Target, a cation transporter from Anaerovibrio (possibly a single domain): MKKNIKLDGLDCAVCAGKMEDGISKLEGVKSCKISYMSQRMIIDVEDGSYDTVMKSAKKIIHDLEPDVIING

Starting antibody Fv, VH and VL: VH: QVQLVESGGGVVQPGRSLRLSCAASGFTFSRYNSHWVRQAPGKGLEWVAVILSSGGSTSYIESVKGRFTISRDNSKNTLYLQMNSLRVEDTAVYYCALHEITSGGTLQNWGQGTLVTVSS VL: DVVMTQSPLSLAVTLGQPASISCRSTQSLLLDEDNSALNWFQQRPGQSPRRLIYKGSHLASGVPDRFSGSESGTDFTLKISRVEAEDVGLYYCMQTFENTPTFGQGTKVEIK

The two are predicted to dock like this:
């Protein structure tokens, strides 16, 4: 299941890379790409894993950039 | 009226350094990500680097990493490109350009460019 | 990196006739159902580039409506409905979906 999620206020290239790395390692994540340029996270998760993955992904994102608004 | 004016280009030998400036006026510079884009004579456009609006985050194409440093001074509305260890293949017109961070579109405003020639 | 491939690389057009320039991306640039992170720029001889189209199909301010952008999957098209003398120059597509923006090779438009 592939989702395109807007990350409002993402303006740190290093942080985006760290988010991408951390989220890609979560169980149930097939792939994750985060772009500060388009302010998007493209995440592909195993079916049935979305809610669990997103809870963990939101924590990773907010630990790195607390002011980012996640629309997903 | 939005204006971007590049300066600092010139002719230099390989291995030397140049510092480019881009003076911005007519808008709130601190709200924009700022980019350098170059164009070698008779060639296409090549993105070089970006510095995000806060000045804390930068990104570069691989061929200039370790040699070029993009920076900004929001109090002076100025973007900089420090170019060290210049090579012949860095010869190009260098443009500064703006990116409003809320947009999926980018490089909405461009300067007139400054020519950098690297030759022995 | 995302590779943007333009075709043709050179285009000679009769004044008043339509012109079409294609750009293909190696991956999706979709931001949402209606918008893609794909931009078109024009560079007239001796001038800096200017933005024509952003978000795949949105006309930039001050650009004549004879220019339009469209897309199908990863294929993008810039159309000029009736070419005028001032449309001579280089045209570039550029993706801004990934963190390293990339341009197509450029298309030179000339009047024959």
């Amino acid at each position: 299941m592939k989702k395109n999620i807007k990350l409002d206020g993402l303006d740190c290239a290093v942080c985006a890379g760290k988010m991408e790395d951390g989220i890609s390692k979560l169980e149930g994540v097939k792939s994750c790409k985060i772009s500060y340029m388009s302010q998007r996270m493209i995440i592909d998760v195993e079916d049935g894993s979305y809610d669990t993955v997103m809870k963990s992904a939101k924590k990773i994102i907010h630990d790195l950039e607390p002011d980012v608004i996640i629309n997903g | 009226q939005v204006q971007l004016v590049e300066s600092g280009g010139g002719v230099v030998q390989p291995g030397r350094s140049l510092r480019l400036s881009c003076a911005a006026s007519g808008f709130t510079f601190s709200r924009y990500n700022s980019h350098w884009v170059r164009q070698a004579p008779g060639k296409g456009l090549e993105w070089v680097a970006v510095i995000l609006s806060s000045g804390g985050s930068t990104s570069y194409i691989e061929s200039v990493k370790g040699r070029f440093t993009i920076s900004r001074d929001n109090s002076k509305n100025t973007l900089y490109l420090q170019m060290n260890s210049l090579r012949v293949e860095d010869t190009a017109v260098y443009y500064c350009a703006l990116h409003e961070i809320t947009s999926g579109g980018t490089l909405q405003n461009w300067g007139q460019g400054t020519l950098v020639t690297v030759s022995s | 990196d995302v590779v943007m491939t333009q075709s043709p690389l050179s285009l000679a057009v009769t004044l008043g006739q339509p012109a079409s320039i294609s750009c293909r991306s190696t991956q999706s640039l979709l931001l949402d159902e209606d918008n893609s992170a794909l931009n078109w720029f024009q560079q007239r001889p001796g001038q800096s580039p200017r933005r024509l189209i952003y978000k795949g199909s949105h006309l930039a301010s001050g650009v004549p409506d004879r220019f339009s952008g469209s897309e199908s999957g990863t294929d993008f098209t810039l159309k000029i409905s009736r070419v005028e003398a001032e449309d001579v120059g280089l045209y570039y597509c550029m993706q801004t979906f990934e963190n390293t923006p990339t341009f197509g090779q450029g298309t030179k438009v000339e009047i024959k």

The site spans the target's Asp8–Cys15 segment, the strands and loop from Ile34 to Ile42, and Asn4 and Leu64. At the outset, VH meets Asp11, Cys12, Ala13, Tyr36 and Met37, while VL meets Asn4 and much of Ile34–Ile42.

All structures and binding effects here are computed, not measured. Antibody residues are marked VH or VL and numbered sequentially along each chain; unmarked residues are the target's. The reference is the best design so far, and each mutant is built on it.

## Mutant 1

VH His35 packs against Met37. How would you characterise the effect of VH His35→Met?

Prediction: improved binding, and this becomes the reference. The methionine still touches Met37, and a flexible, nonpolar side chain probably suits that greasy neighbour better. Elsewhere, VH Ser59 gains a hydrogen bond to Tyr36, and VH Ile101 settles against Gln39.

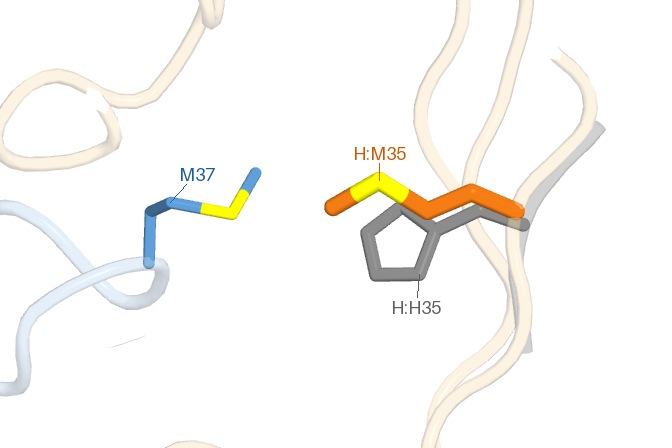
VH His35→Met beside Met37, with the old side chain gray, the new one orange and target residues blue. Throughout, dashed lines are the polar contacts of just the one model drawn; the text goes by what most predictions agree on, which may be fewer bonds.

## Mutant 2

VH Ser54 grazes Asp11. VL Phe97 lies against Ser38, Arg40 and Ile42, its backbone hydrogen-bonding to Ser35 and Ser38. Does VH Ser54→Arg + VL Phe97→Ile bind less or more avidly than the reference?

Prediction: less avidly. No reliable pose emerges, so contacts cannot tell us which mutation is responsible.

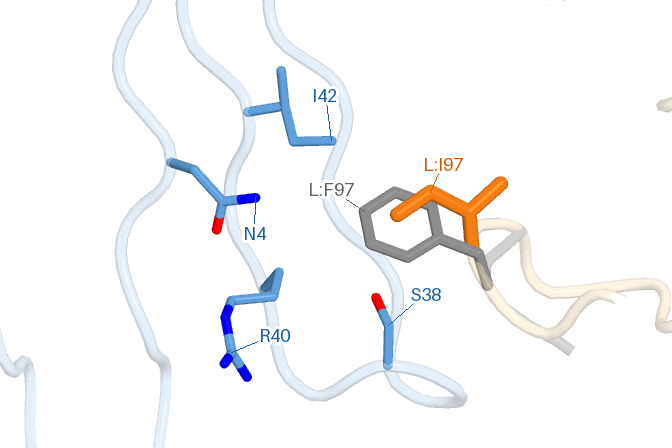
VL Phe97→Ile with Asn4, Ser38, Arg40 and Ile42.

## Mutant 3

VH Gly55 has no steady contact, and VL Leu30 hydrogen-bonds to Asn4 through its backbone. Would VH Gly55→Arg + VL Leu30→Gln strengthen the grip?

Prediction: yes, and both mutations are carried forward. VH Arg55 forms salt bridges with Asp11 and Glu65, while VL Gln30 keeps the backbone bond. Charge pairing is the likelier explanation, though neither mutation is tested alone.

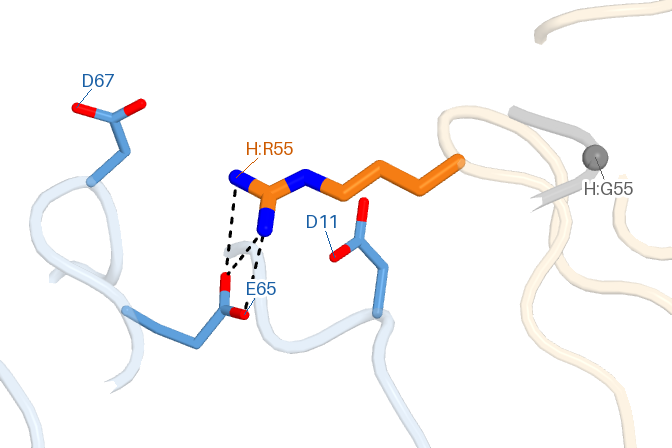
VH Gly55→Arg with Asp11, Glu65 and Asp67, the old binder laid onto the new pose.

## Mutant 4

VH Val50 touches Tyr36, and VH Ser54 now hydrogen-bonds to Asp11. VL Leu31 packs against Arg40 and bonds to it through its backbone, and VL Phe97 covers Ser38, Arg40 and Ile42. True or false: VH Val50→Tyr + VH Ser54→Arg + VL Leu31→Glu + VL Phe97→Val changes binding very little?

Prediction: false; binding deteriorates sharply, and the reference stands. The new charges look complementary to Asp11 and Arg40, but the docking is too uncertain to explain the loss.

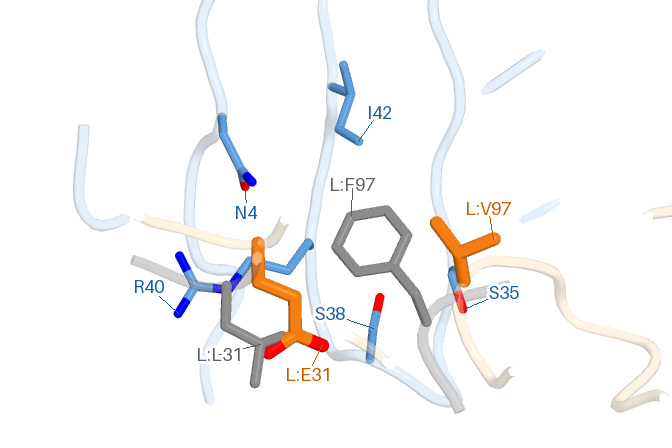
VL Phe97→Val + VL Leu31→Glu with Asn4, Ser35, Ser38, Arg40 and Ile42.

## Mutant 5

The ring of VL Phe97 rests on Ser38, Arg40 and Ile42. How does VL Phe97→Tyr affect binding?

Prediction: impaired binding. Tyrosine keeps the backbone bonds and the packing on Ser38 and Ile42, but loses Arg40. Its hydroxyl may shift the ring away from that side chain.

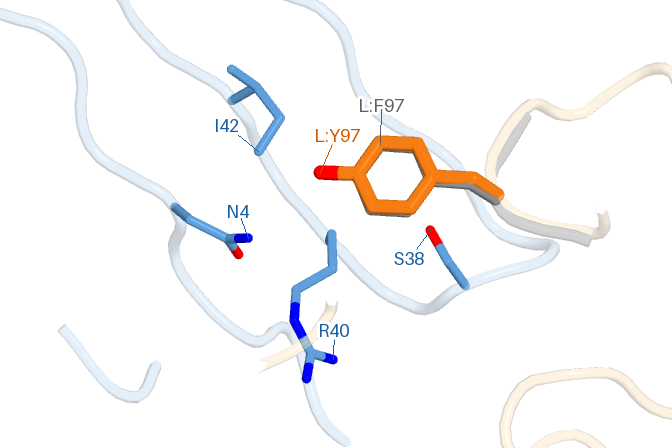
VL Phe97→Tyr with Asn4, Ser38, Arg40 and Ile42.

## Mutant 6

VH Ser54 bonds to Asp11, and VL Phe97 spans Ser38, Arg40 and Ile42. Is VH Ser54→Trp + VL Phe97→Val less or more avid than the reference?

Prediction: far less avid, with no trustworthy pose. Bulk in place of a small hydrogen-bond donor could hurt, as could removing the ring; this pair cannot separate them.

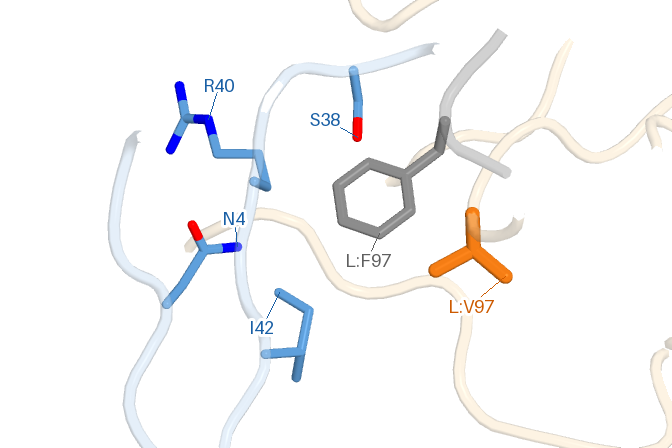
VL Phe97→Val with Asn4, Ser38, Arg40 and Ile42.

## Mutant 7

Take the same ring, against Ser38, Arg40 and Ile42. Would VL Phe97→Leu tighten the hold?

Prediction: no, it weakens the grip. Leucine preserves the backbone bonds but packs only on Ile42. Together with the tyrosine result, this suggests that the shape of phenylalanine matters beyond its hydrophobicity.

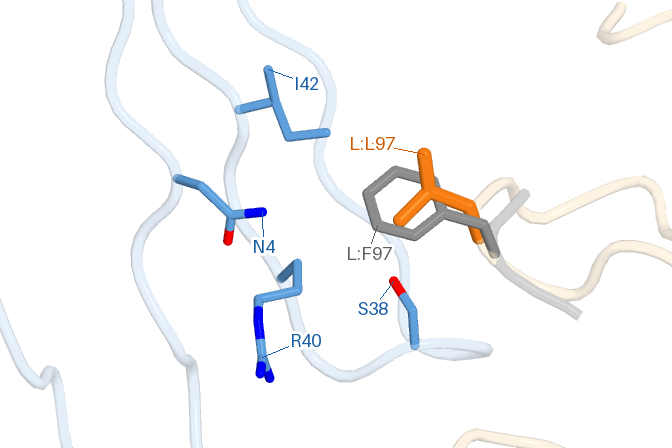
VL Phe97→Leu with Asn4, Ser38, Arg40 and Ile42.

## Mutant 8

VH Asn33 and VH Ser34 make no lasting contact, and VL Thr96 brushes Met37 and Ser38. VL Asn99 hydrogen-bonds to Ser35 and the backbones of Ile34, Tyr36 and Met37. True or false: VH Asn33→Phe + VH Ser34→Met + VL Thr96→Ser + VL Asn99→Asp makes little difference?

Prediction: false; binding improves, giving a new reference. VH Phe33 packs against Asp11 and Tyr36, while VH Met34 and VL Ser96 add no contacts. VL Asp99 lets go of Ile34 but still holds Ser35–Met37, where a carboxylate can accept backbone hydrogen bonds. Asp11 loses its bridge to VH Arg55 but gains bonds from VH Ser53 and the VH Ser54 backbone. Closer enclosure of Asp11 may explain the gain, though no single mutation can be credited.

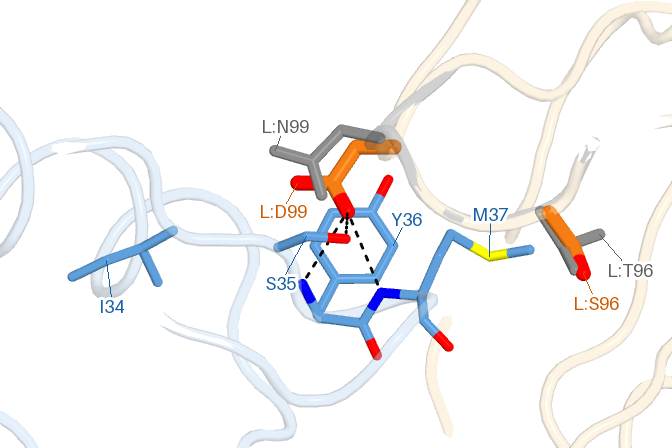
VL Asn99→Asp + VL Thr96→Ser with Ile34, Ser35, Tyr36 and Met37.

## Mutant 9

VH Leu52 touches Asp11, Cys12 and Tyr36; VH Ser57 touches Cys12 and bonds to the Ala13 backbone. VL Leu31 and VL Phe97 both lean on Ser38 and Arg40. What becomes of binding with VH Leu52→Phe + VH Ser57→Lys + VL Leu31→Gly + VL Phe97→Asp?

Prediction: severely impaired binding. The complex has no dependable arrangement to inspect, although losing the nonpolar VL side chains around Arg40 plausibly contributes.

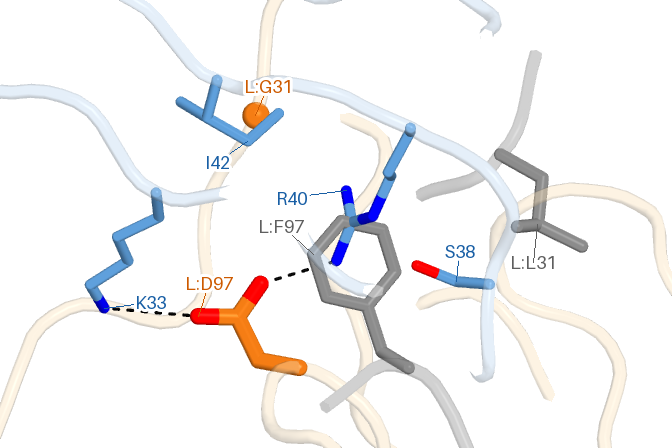
VL Phe97→Asp + VL Leu31→Gly with Lys33, Ser38, Arg40 and Ile42.

## Mutant 10

VH Leu52 sits among Asp11, Cys12 and Tyr36. Does VH Leu52→Lys bind less or more avidly?

Prediction: much less avidly. The pose is uncertain, but this mutation acts alone. Despite the nearby acid, the position probably needs nonpolar packing and tolerates a charge poorly.

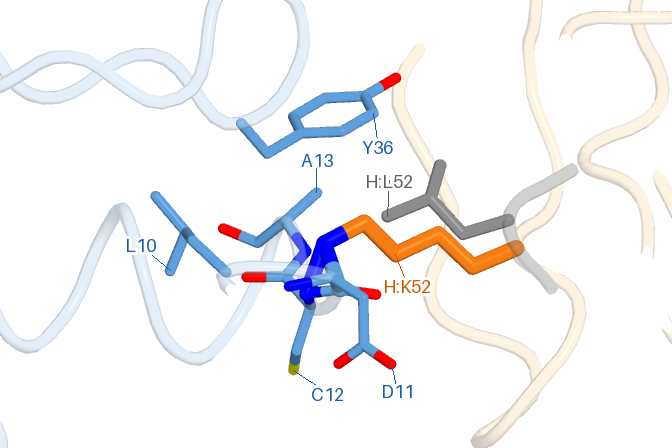
VH Leu52→Lys with Leu10, Asp11, Cys12, Ala13 and Tyr36.

## Mutant 11

VH Phe33 and VH Leu52 both touch Asp11 and Tyr36, VH Ser53 bonds to Asp11, and VL Ser96 skims Met37 and Ser38. Would VH Phe33→Ile + VH Leu52→Tyr + VH Ser53→Leu + VL Ser96→Thr strengthen binding?

Prediction: no, it weakens binding greatly. VH Ile33 keeps only Tyr36, VH Tyr52 packs on Ala13 and Tyr36, and VH Leu53 merely grazes Tyr36. VL Thr96 changes little. VH Val50 loses Tyr36, and VH Ser54 loses its bonds to Asp11. Abandoning Asp11 is the likely cost.

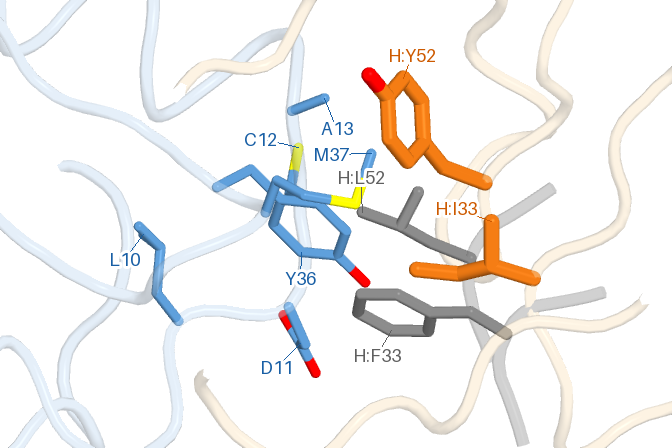
VH Leu52→Tyr + VH Phe33→Ile with Leu10, Asp11, Cys12, Ala13, Tyr36 and Met37.

## Mutant 12

VH Leu52 and VH Ser54 engage Asp11, VH Arg55 touches Cys12 and pairs with Glu65, and VH Ile101 rests on Gln39. True or false: VH Leu52→Phe + VH Ser54→Asn + VH Arg55→Lys + VH Ile101→Ser leaves binding about the same?

Prediction: false; binding falls steeply. VH Phe52 adds Ala13 to its contacts, VH Lys55 keeps Glu65, and VL Glu98 gains a bridge to Lys33. However, VH Ser101 scarcely reaches Gln39, and VH Ser59 releases Tyr36. Although VH Asn54 still bonds to Asp11, its backbone bond and those of VH Ser53 disappear. The broken network probably outweighs the gains.

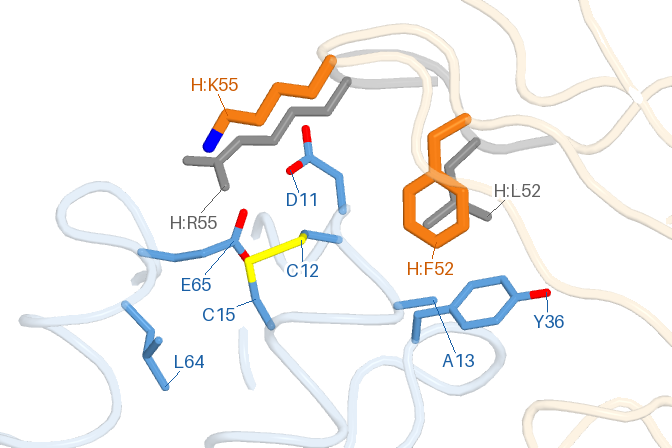
VH Leu52→Phe + VH Arg55→Lys with Asp11, Cys12, Ala13, Cys15, Tyr36, Leu64 and Glu65.

## Mutant 13

VH Ile101 packs on Gln39, and VL Asp32 only just reaches Arg40. How would you characterise VH Ile101→Lys + VL Asp32→Glu?

Prediction: improved binding, and the pair joins the reference. VH Lys101 keeps Gln39 and forms a salt bridge with Asp11, while the longer VL Glu32 bridges to Arg40. Together they apparently outweigh VH Arg55 losing Glu65 and VL Leu31 losing Ser38.

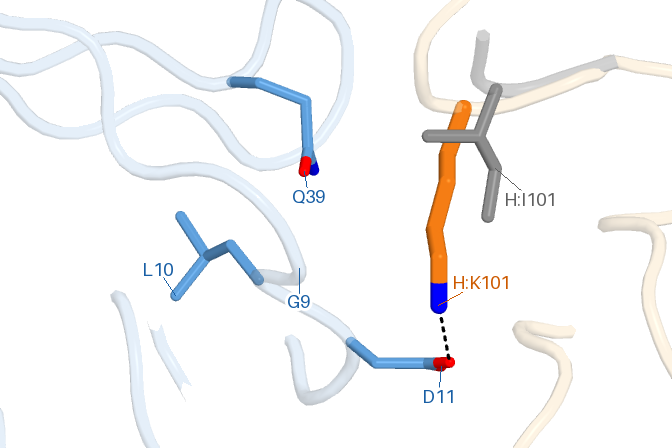
VH Ile101→Lys with Gly9, Leu10, Asp11 and Gln39.

## Mutant 14

VH Ser53 bonds to Asp11 through its hydroxyl and its backbone. Is VH Ser53→Gly less or more avid?

Prediction: less avid. Only the backbone bond survives, suggesting that the hydroxyl helps; glycine may also loosen the loop.

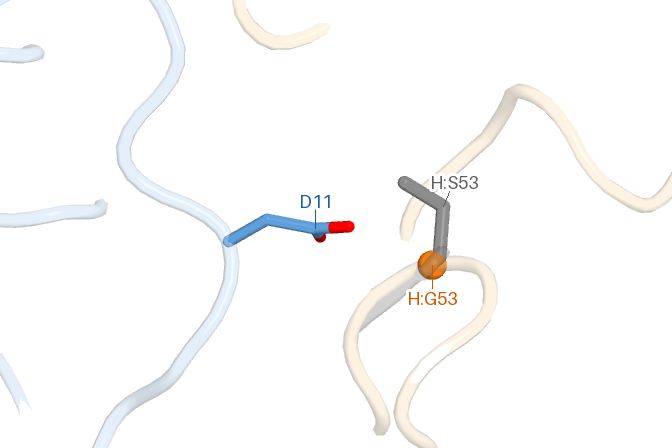
VH Ser53→Gly beside Asp11.

## Mutant 15

VH Ser59 bonds to Tyr36, VH Lys101 pairs with Asp11, and VL Leu31 and VL Phe97 pack against Arg40. Would VH Ser59→Arg + VH Lys101→Arg + VL Leu31→Ala + VL Phe97→Leu firm up the grip?

Prediction: no, the grip is far weaker. VH Arg101 keeps the salt bridge, and VH Arg59 trades its hydrogen bond for packing on Ala13 and Tyr36. VL Ala31 hardly touches the target, and VL Leu97 retains only its backbone bond to Ser35. Lost packing around Arg40 probably contributes, consistent with mutant 7.

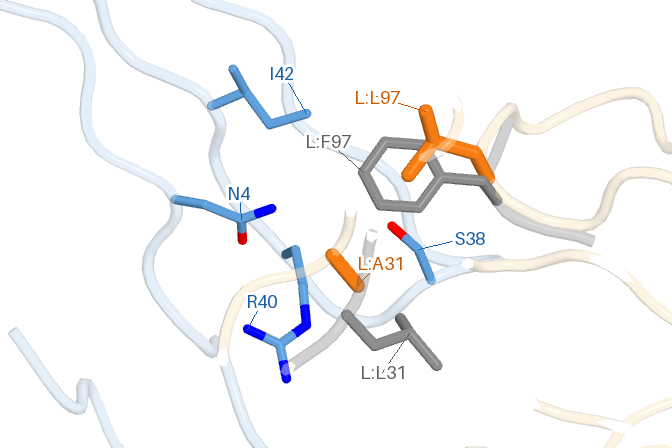
VL Phe97→Leu + VL Leu31→Ala with Asn4, Ser38, Arg40 and Ile42.

## What the target wants

The best design is mutant 13, which carries forward the mutations of mutants 1, 3 and 8. Its modelled interface is confident, and its predicted binding is far better than at the start.

Final sequence: VH: QVQLVESGGGVVQPGRSLRLSCAASGFTFSRYFMMWVRQAPGKGLEWVAVILSSRGSTSYIESVKGRFTISRDNSKNTLYLQMNSLRVEDTAVYYCALHEKTSGGTLQNWGQGTLVTVSS VL: DVVMTQSPLSLAVTLGQPASISCRSTQSLQLEEDNSALNWFQQRPGQSPRRLIYKGSHLASGVPDRFSGSESGTDFTLKISRVEAEDVGLYYCMQSFEDTPTFGQGTKVEIK

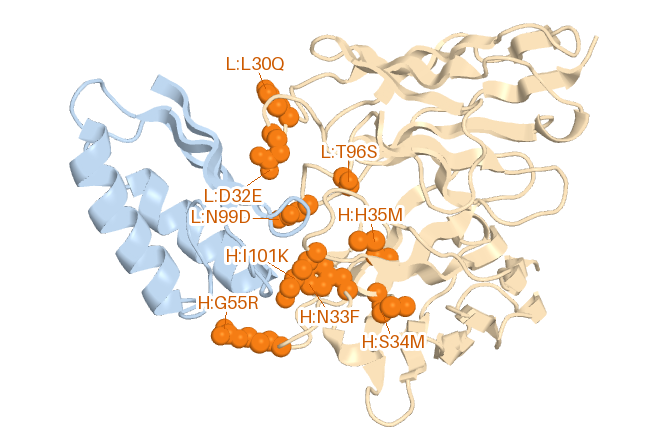
The final complex, target pale blue and binder pale orange, with side chains that differ from the start as orange spheres.

Around Asp11, the predictions favor small hydrogen-bond donors at VH Ser53 and VH Ser54, a long cation at VH Lys101, and packing from VH Phe33 and VH Leu52. VH Arg55 remains, but without its earlier salt bridges. Met37 suits nonpolar VH Met35, and Tyr36 takes packing from VH Val50 and a hydrogen bond from VH Ser59. Ser35–Met37 offers hydrogen bonds to VL Asp99, while Arg40 is best served by VL Phe97, VL Leu31 and the long acid VL Glu32.

The predictions argue against replacing VL Phe97, even with tyrosine or leucine, putting lysine at VH 52, or removing the VH Ser53 hydroxyl. Aromatics at VH 52 and larger residues at VH 54 also look unpromising, though they appear only alongside other mutations.